The target is a disease resistance protein from a plant of the order Lamiales, possibly just one domain of it. The site spans a row of strands, their adjoining loops and a short helix near the C-terminus.

Target sequence: MNLLGRLQKLPEIDHFPPNIKVLTLSVSQLDEDPMPVLGQLQNLTVLRLLANSYLGEKIVCPPGTFEGLEVLKLWMLKDLKNWELEEGAMKKLKELNIRCCSKLENIPNRLLEQGTFKDLTLTNMPEKFKQTVEMNNPRKVSITVKDYKFTPLPWEQADGTQNGTA

Starting minibinder, 81 residues: NLESYYDPDDDFFGLIKKFNDPNGEKVEGTAFTYRDDDIYTLITSEISKSTSIAKQYTATSKAELIKLLKKAAEEFLKLVQ

Folding the sequences together gives this model.
């Protein structure tokens, strides 16, 4: 299910299909933290919060929410600073992908300590954020770091030109 | 001031241009892509405090997607500061 375009508020939980497994929000421009509502979707396995889906500075996952969530993508959430997980939230999360969240300060430490959590991908994240995550990684969760440079013609990179070193 | 980005692992393209509208209000133009199976999705938007425009396009090939991206980039370059 893809929600595109401006929403002042998420629909109430009973407006969502109860069996929804994959949800993507893009450009919804939510002012309120969506996680308390979305976390009640018991069959949700993949959540993508893409560019301008949420404009706030903080998300909080209440206790026991996102019971079945396995994959989370946080892309281009330009004002997000803090993300908190309360007891038992996202207990099955396996994969986290964070891209271009330039103000995000940390990841909830419980995820890095959680035995189910396998893969963290950080793309174009600030150096301080990457250092903080690595310092708090006692279980040595696999971290993939990607830092792509901007170009004026990104479609040239798609043709493989970025590998043109002789 | 047009910023661009490509991530081949996710077939992700990103374009960002920041400008001011005639009233001095800050506007952010964005374009980004994602892929599900054989279908590429392009999302373009223009967002300010007072306005929000979002459009969705689909492509069934990378070449078609790149053509849509080039058009979006040309439109962003025409926007006046």
């Amino acid at each position: 299910m893809n929600l595109l375009g401006r929403l002042q508020k998420l629909p109430e939980i009973d407006h969502f299909p109860p069996n929804i497994k994959v949800l993507t929000l893009s450009v919804s421009q939510l002012d309120e933290d969506p996680m308390p509502v979305l976390g009640q979707l018991q069959n949700l396995t993949v959540l993508r919060l893409l560019a301008n889906s949420y404009l706030g500075e903080k998300i909080v996952c209440p206790p026991g929410t996102f019971e079945g969530l396995e994959v989370l993508k946080l892309w281009m959430l330009k004002d997000l600073k803090n993300w908190e997980l309360e007891e038992g939230a996202m207990k099955k999360l396996k994969e986290l992908n964070i891209r271009c969240c330039s103000k995000l300060e940390n990841i909830p430490n419980r995820l890095l300590e959680q035995g189910t959590f396998k893969d963290l991908t950080l793309t174009n994240m600030p150096e301080k954020f990457k250092q903080t995550v690595e310092m708090n990684n006692p279980r040595k969760v696999s971290i993939t770091v990607k830092d792509y440079k901007f170009t004026p013609l990104p479609w040239e990179q798609a043709d493989g030109t970025q590998n043109g070193t002789a | 001031n047009l910023e661009s980005y490509y991530d081949p692992d996710d077939d992700f393209f990103g374009l960002i241009k920041k400008f001011n509208d005639p009233n001095g209000e800050k506007v952010e133009g964005t374009a980004f892509t994602y892929r599900d199976d054989d279908i590429y999705t392009l999302i373009t938007s223009e967002i300010s405090k007072s306005t929000s425009i979002a459009k969705q396009y689909t492509a069934t090939s990378k070449a078609e997607l790149i053509k849509l991206l080039k058009k979006a980039a040309e439109e962003f370059l025409k926007l006046v500061q």

The binder lays a five-stranded sheet across this site, meeting both nonpolar target residues (L4, V27, L50, W75) and basic ones (R6, R48, R99, K146), while its helix rests against target W155. All structures and changes in binding described here are computed, not measured. The starting design is the first running best.

## Y6L in the first strand

Y6L replaces a binder tyrosine that only grazes target Y148. In our computational screen, it is predicted to leave binding about unchanged, and it is not kept. Leucine finds no lasting partner, and the binder shifts. Binder Y5 gains hydrogen bonds to target T151 while binder D7 loses its salt bridge to target R99, so gains and losses may cancel.

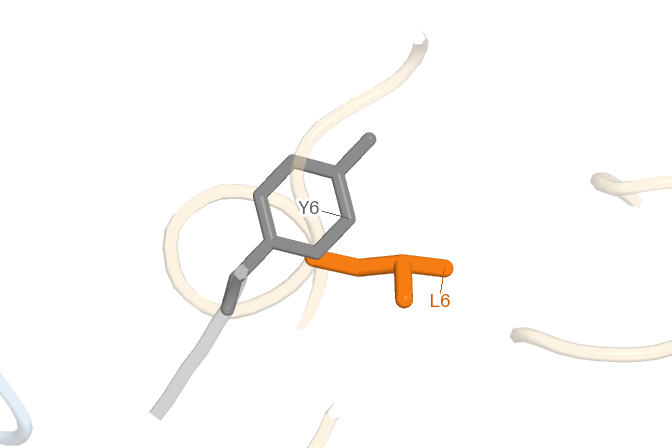
Y6L, with the old binder laid onto the new pose, the old side chain gray and the new one orange; target residues, blue in other close-ups, are too distant to draw. Only one of the repeated predictions is pictured each time, with dashes for its possible hydrogen bonds; the text follows the consensus of the predictions, so the two can differ.

## D10A in a loop

D10A removes a binder carboxylate that pairs with target R99. The variant is likely on par with the running best, which stays in place. Alanine makes no persistent contact, but binder D11 takes up a salt bridge to R99, probably covering for its neighbor.

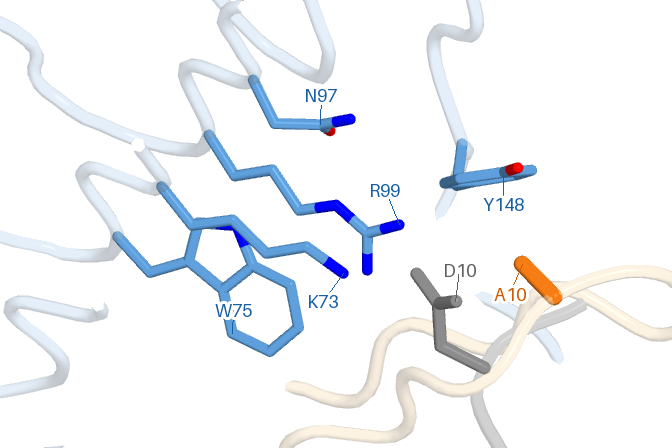
D10A with target K73, W75, N97, R99 and Y148.

## F12Y in the second strand

Binder F12 lies against target W75 and R99, and F12Y adds a hydroxyl to its ring. Predicted affinity holds steady, and phenylalanine is retained. Tyrosine touches the same residues, suggesting that the ring does the work and the hydroxyl adds little.

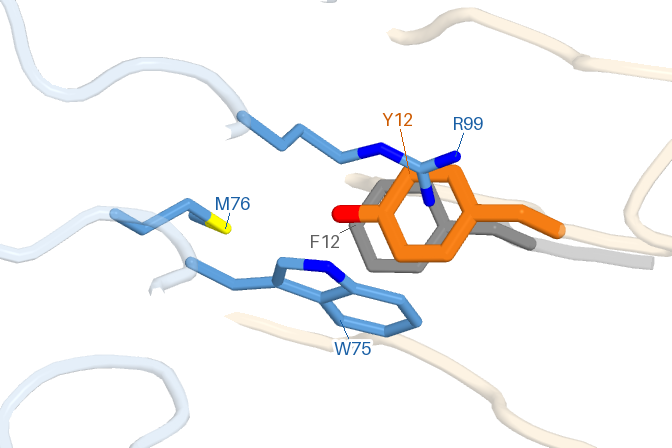
F12Y with target W75, M76 and R99.

## T30M in the third strand

T30M lengthens a binder side chain that only brushes target N52. Predicted affinity increases, and this variant becomes the running best. Methionine settles against target A51, and binder F32 gains contact with target M76. The flexible, nonpolar chain probably fills out a hydrophobic patch that threonine is too short to cover.

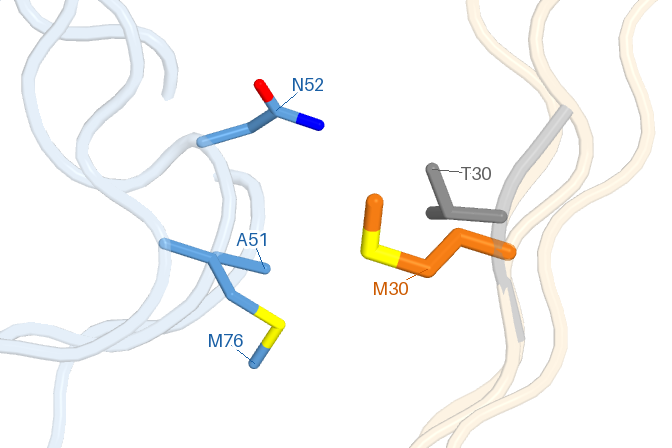
T30M with target A51, N52 and M76.

## Y34L in the third strand

Binder Y34 hydrogen-bonds to target N2 and nestles among target T24, R48, L50 and W75. In our screen, Y34L is predicted to weaken binding greatly, and it is discarded. The variant cannot be placed reliably on the target, so its contacts are unknown. Leucine lacks both the broad ring and the hydroxyl, and either loss could be responsible.

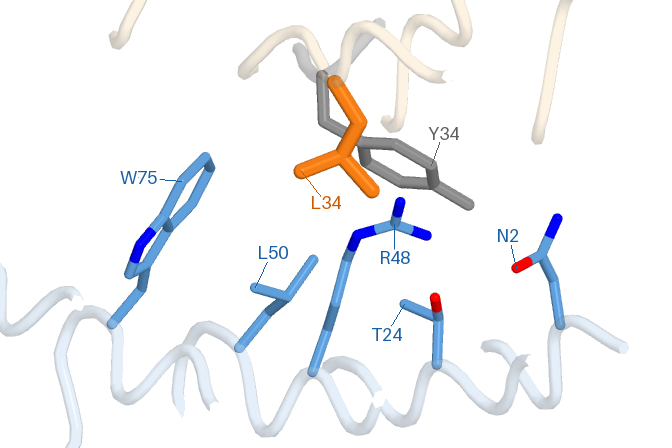
Y34L with target N2, T24, R48, L50 and W75.

## S4L in the first strand

Binder S4 hydrogen-bonds to the backbone of target T151 through both its own backbone and its hydroxyl. S4L gives what is likely a poorer binder than the running best, and is set aside. Leucine preserves the bond between backbones and reaches target L153, but cannot replace the hydroxyl's bond. Its bulk may be awkward where the chains run so close.

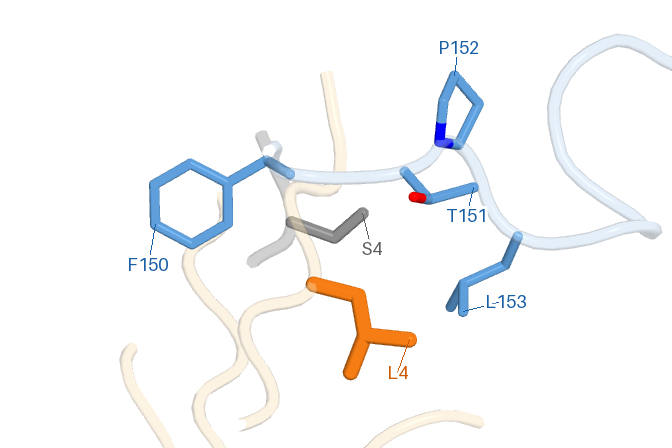
S4L with target F150, T151, P152 and L153.

## S4G in the first strand

S4G removes the same binder side chain altogether, including the hydroxyl that bonds to target T151. Predicted affinity rises, and the edit joins T30M in the running best. The backbone hydrogen bond survives, and binder Y5 gains a hydrogen bond to target R99 and packing against R99 and Y148. The hydroxyl thus appears dispensable, and glycine may let the strand sit more snugly.

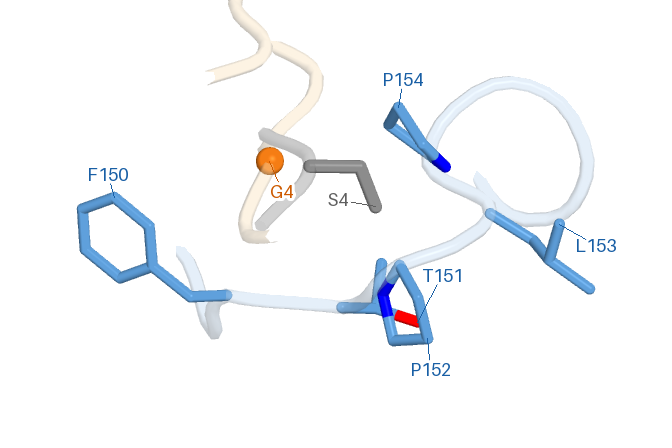
S4G with target F150, T151, P152, L153 and P154.

## K49P in a loop

K49P changes a binder lysine that has no lasting contact with the target. Predicted affinity falls far below that of the running best, so lysine stays. Proline also has no partner, but elsewhere binder Y5 loses its packing against target R99, and binder Y6 leaves target Q157 and A158. Proline restricts the backbone and may distort the loop, although the contacts do not establish this.

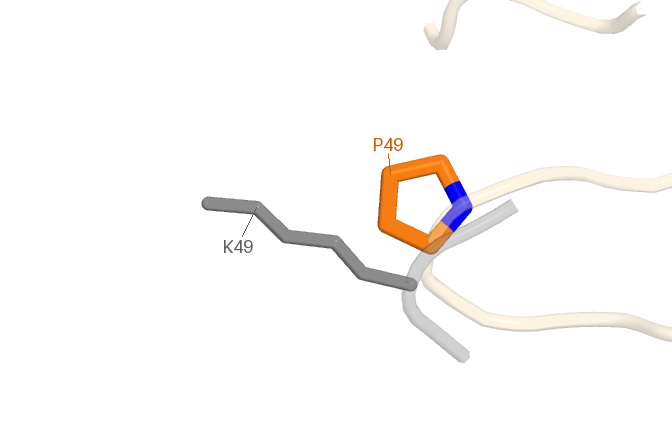
K49P, with no target residue near enough to draw.

## G4F in the first strand

G4F puts a large ring on the binder glycine whose backbone bonds to target T151. In our screen, it is predicted to weaken binding sharply, and glycine is retained. Phenylalanine touches target L153, but the backbone bond disappears, as do the contacts of binder Y6 with target Q157 and A158 and of binder F13 with target W155. Taken with leucine and serine, this suggests that bulk here pushes the chains apart.

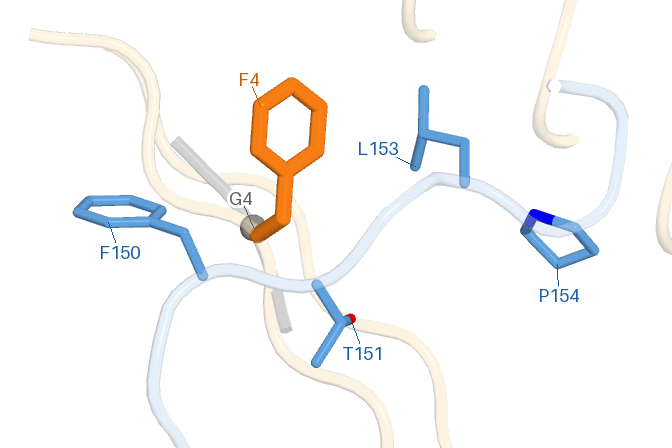
G4F with target F150, T151, L153 and P154.

## V80G in the helix

V80G trims a valine near the binder's C-terminus that makes no sustained contact with the target. The variant is likely a better binder, and it becomes the running best, now S4G/T30M/V80G. Glycine does not engage the target either, and binder Y5 loses its packing against target R99. The contacts do not explain the gain.

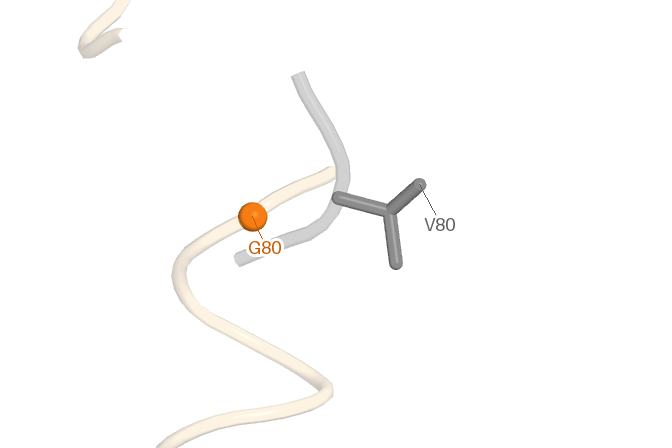
V80G, with no target residue near enough to draw.

## T51E in a loop

T51E places a negative charge at a binder position with no regular target partner. Predicted affinity falls, and the edit is dropped. Glutamate finds no partner either. Despite some new contacts elsewhere, binder I47 loses target V27 and Q29, and binder L15 loses target W155. A disturbed loop may unseat the adjoining strand.

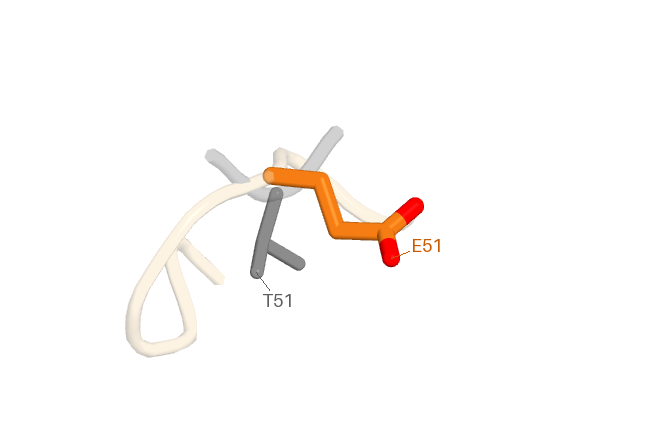
T51E, with no target residue near enough to draw.

## F12G in the second strand

F12G deletes the binder ring that now rests against target W75, M76 and R99. Predicted affinity drops steeply relative to the running best, which is unchanged. Glycine holds none of these contacts, and binder M30 moving against M76 does not make up for them. Since tyrosine is tolerated, the likely need is for a ring to cover this surface.

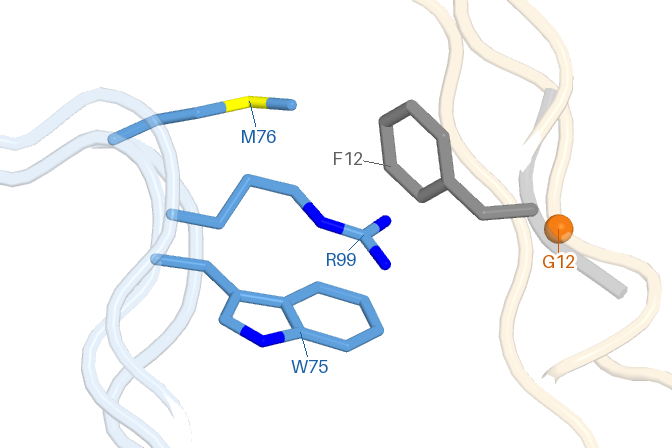
F12G with target W75, M76 and R99.

## E3K in the first strand

E3K reverses the charge of a binder residue that leans on target F150. In our screen, it is predicted to weaken binding, and it is not adopted. Lysine leaves F150 and only skims target T151. The lost packing may account for the result, and a positive charge may also be ill suited to a site with several basic residues.

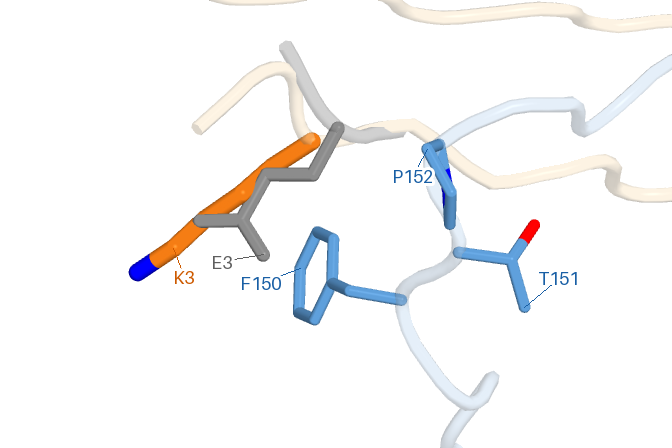
E3K with target F150, T151 and P152.

## S52K in the fifth strand

Binder S52 sits against target R6 and hydrogen-bonds to target Q29. S52K is likely a much poorer binder than the running best, so serine stays. Lysine still touches Q29, but loses the hydrogen bond and brings its positive charge close to R6. Repulsion and the missing bond probably both contribute.

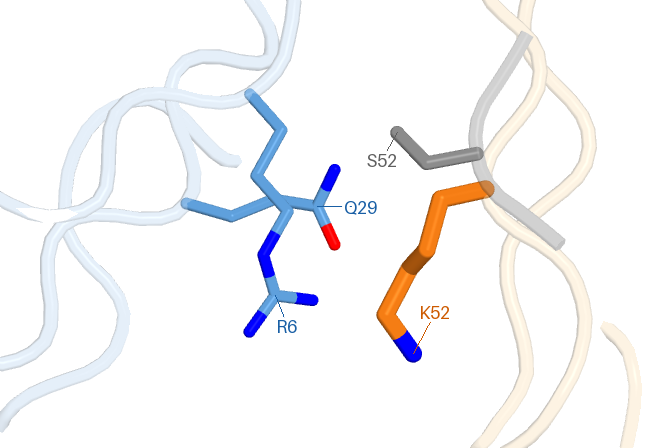
S52K with target R6 and Q29.

## G29A in the third strand

G29A adds a methyl group to a binder glycine with no enduring target contact. Predicted affinity falls, and glycine is kept. Alanine gains no partner, while binder Y5 loses its hydrogen bond to target R99. The local contacts offer no explanation, though the binder's fold may favor glycine here.

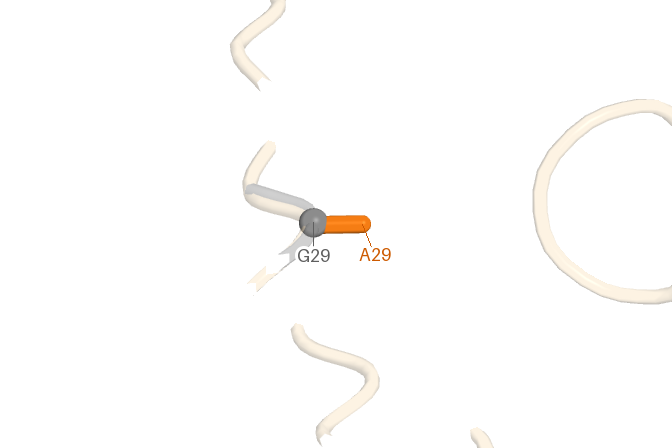
G29A, with no target residue near enough to draw.

## S45L in the fourth strand

S45L enlarges a binder serine that lies against target V27. Predicted affinity decreases relative to the running best, and the edit is not carried forward. Leucine still meets V27, but binder I47 loses target V27 and Q29, and binder E28 loses its hydrogen bond to target N52. Although leucine suits valine chemically, it seems to prop its neighbors away from the surface.

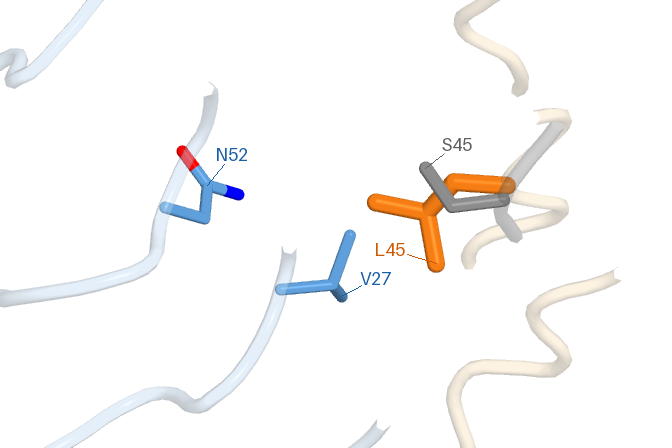
S45L with target V27 and N52.

## D7V in the first strand

Binder D7 forms salt bridges with target R99 and K146, hydrogen-bonds to target Y148, and fits against R99 and Y148. In our screen, D7V is predicted to weaken binding greatly, and aspartate is retained. Valine preserves the packing but none of the polar bonds. Binder Y5 also loses its hydrogen bond to R99, and binder D10 its links to target N97 and K146. The carboxylate appears to organize this whole network.

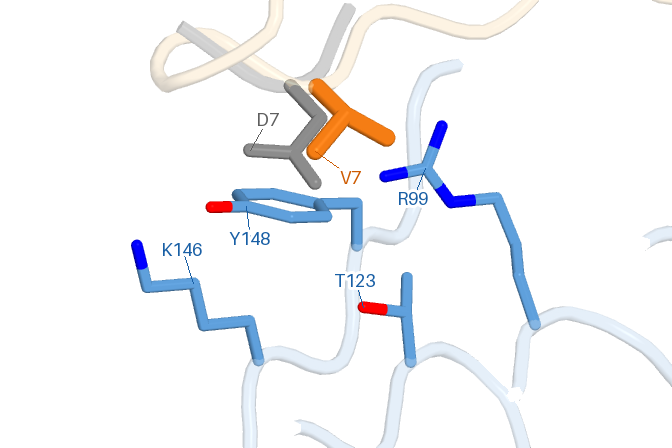
D7V with target R99, T123, K146 and Y148.

## The final design

The best design overall is S4G/T30M/V80G. It is predicted to bind far better than the starting design, and its interface is modelled with confidence.

Final sequence: NLEGYYDPDDDFFGLIKKFNDPNGEKVEGMAFTYRDDDIYTLITSEISKSTSIAKQYTATSKAELIKLLKKAAEEFLKLGQ

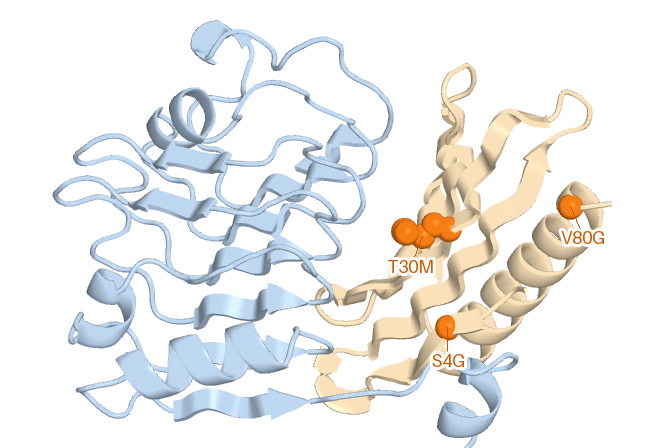
The final complex, with the target pale blue, the binder pale orange and the side chains that differ from the start as orange spheres.

## What this target wants from a binder

The predictions favor an aspartate at binder position 7, facing target R99, K146 and Y148, while the charge at binder position 10 is replaceable when D11 can step in. They favor phenylalanine or tyrosine at binder position 12 and tyrosine at 34, both against target W75, and methionine over threonine at 30, beside target A51. Binder I66, L69, K70 and A73 surround target W155 in both the starting and final models, but their importance is untested.

Where the chains approach closely, the predictions favor small residues: glycine at binder position 4, preserving the backbone bond to target T151, and serine at 45 and 52. They disfavor bulk at these positions, and lysine near target R6 or in place of binder E3. Residues that make no direct contact matter too: glycine is preferred at binder positions 29 and 80, while proline at 49 and glutamate at 51 are best avoided.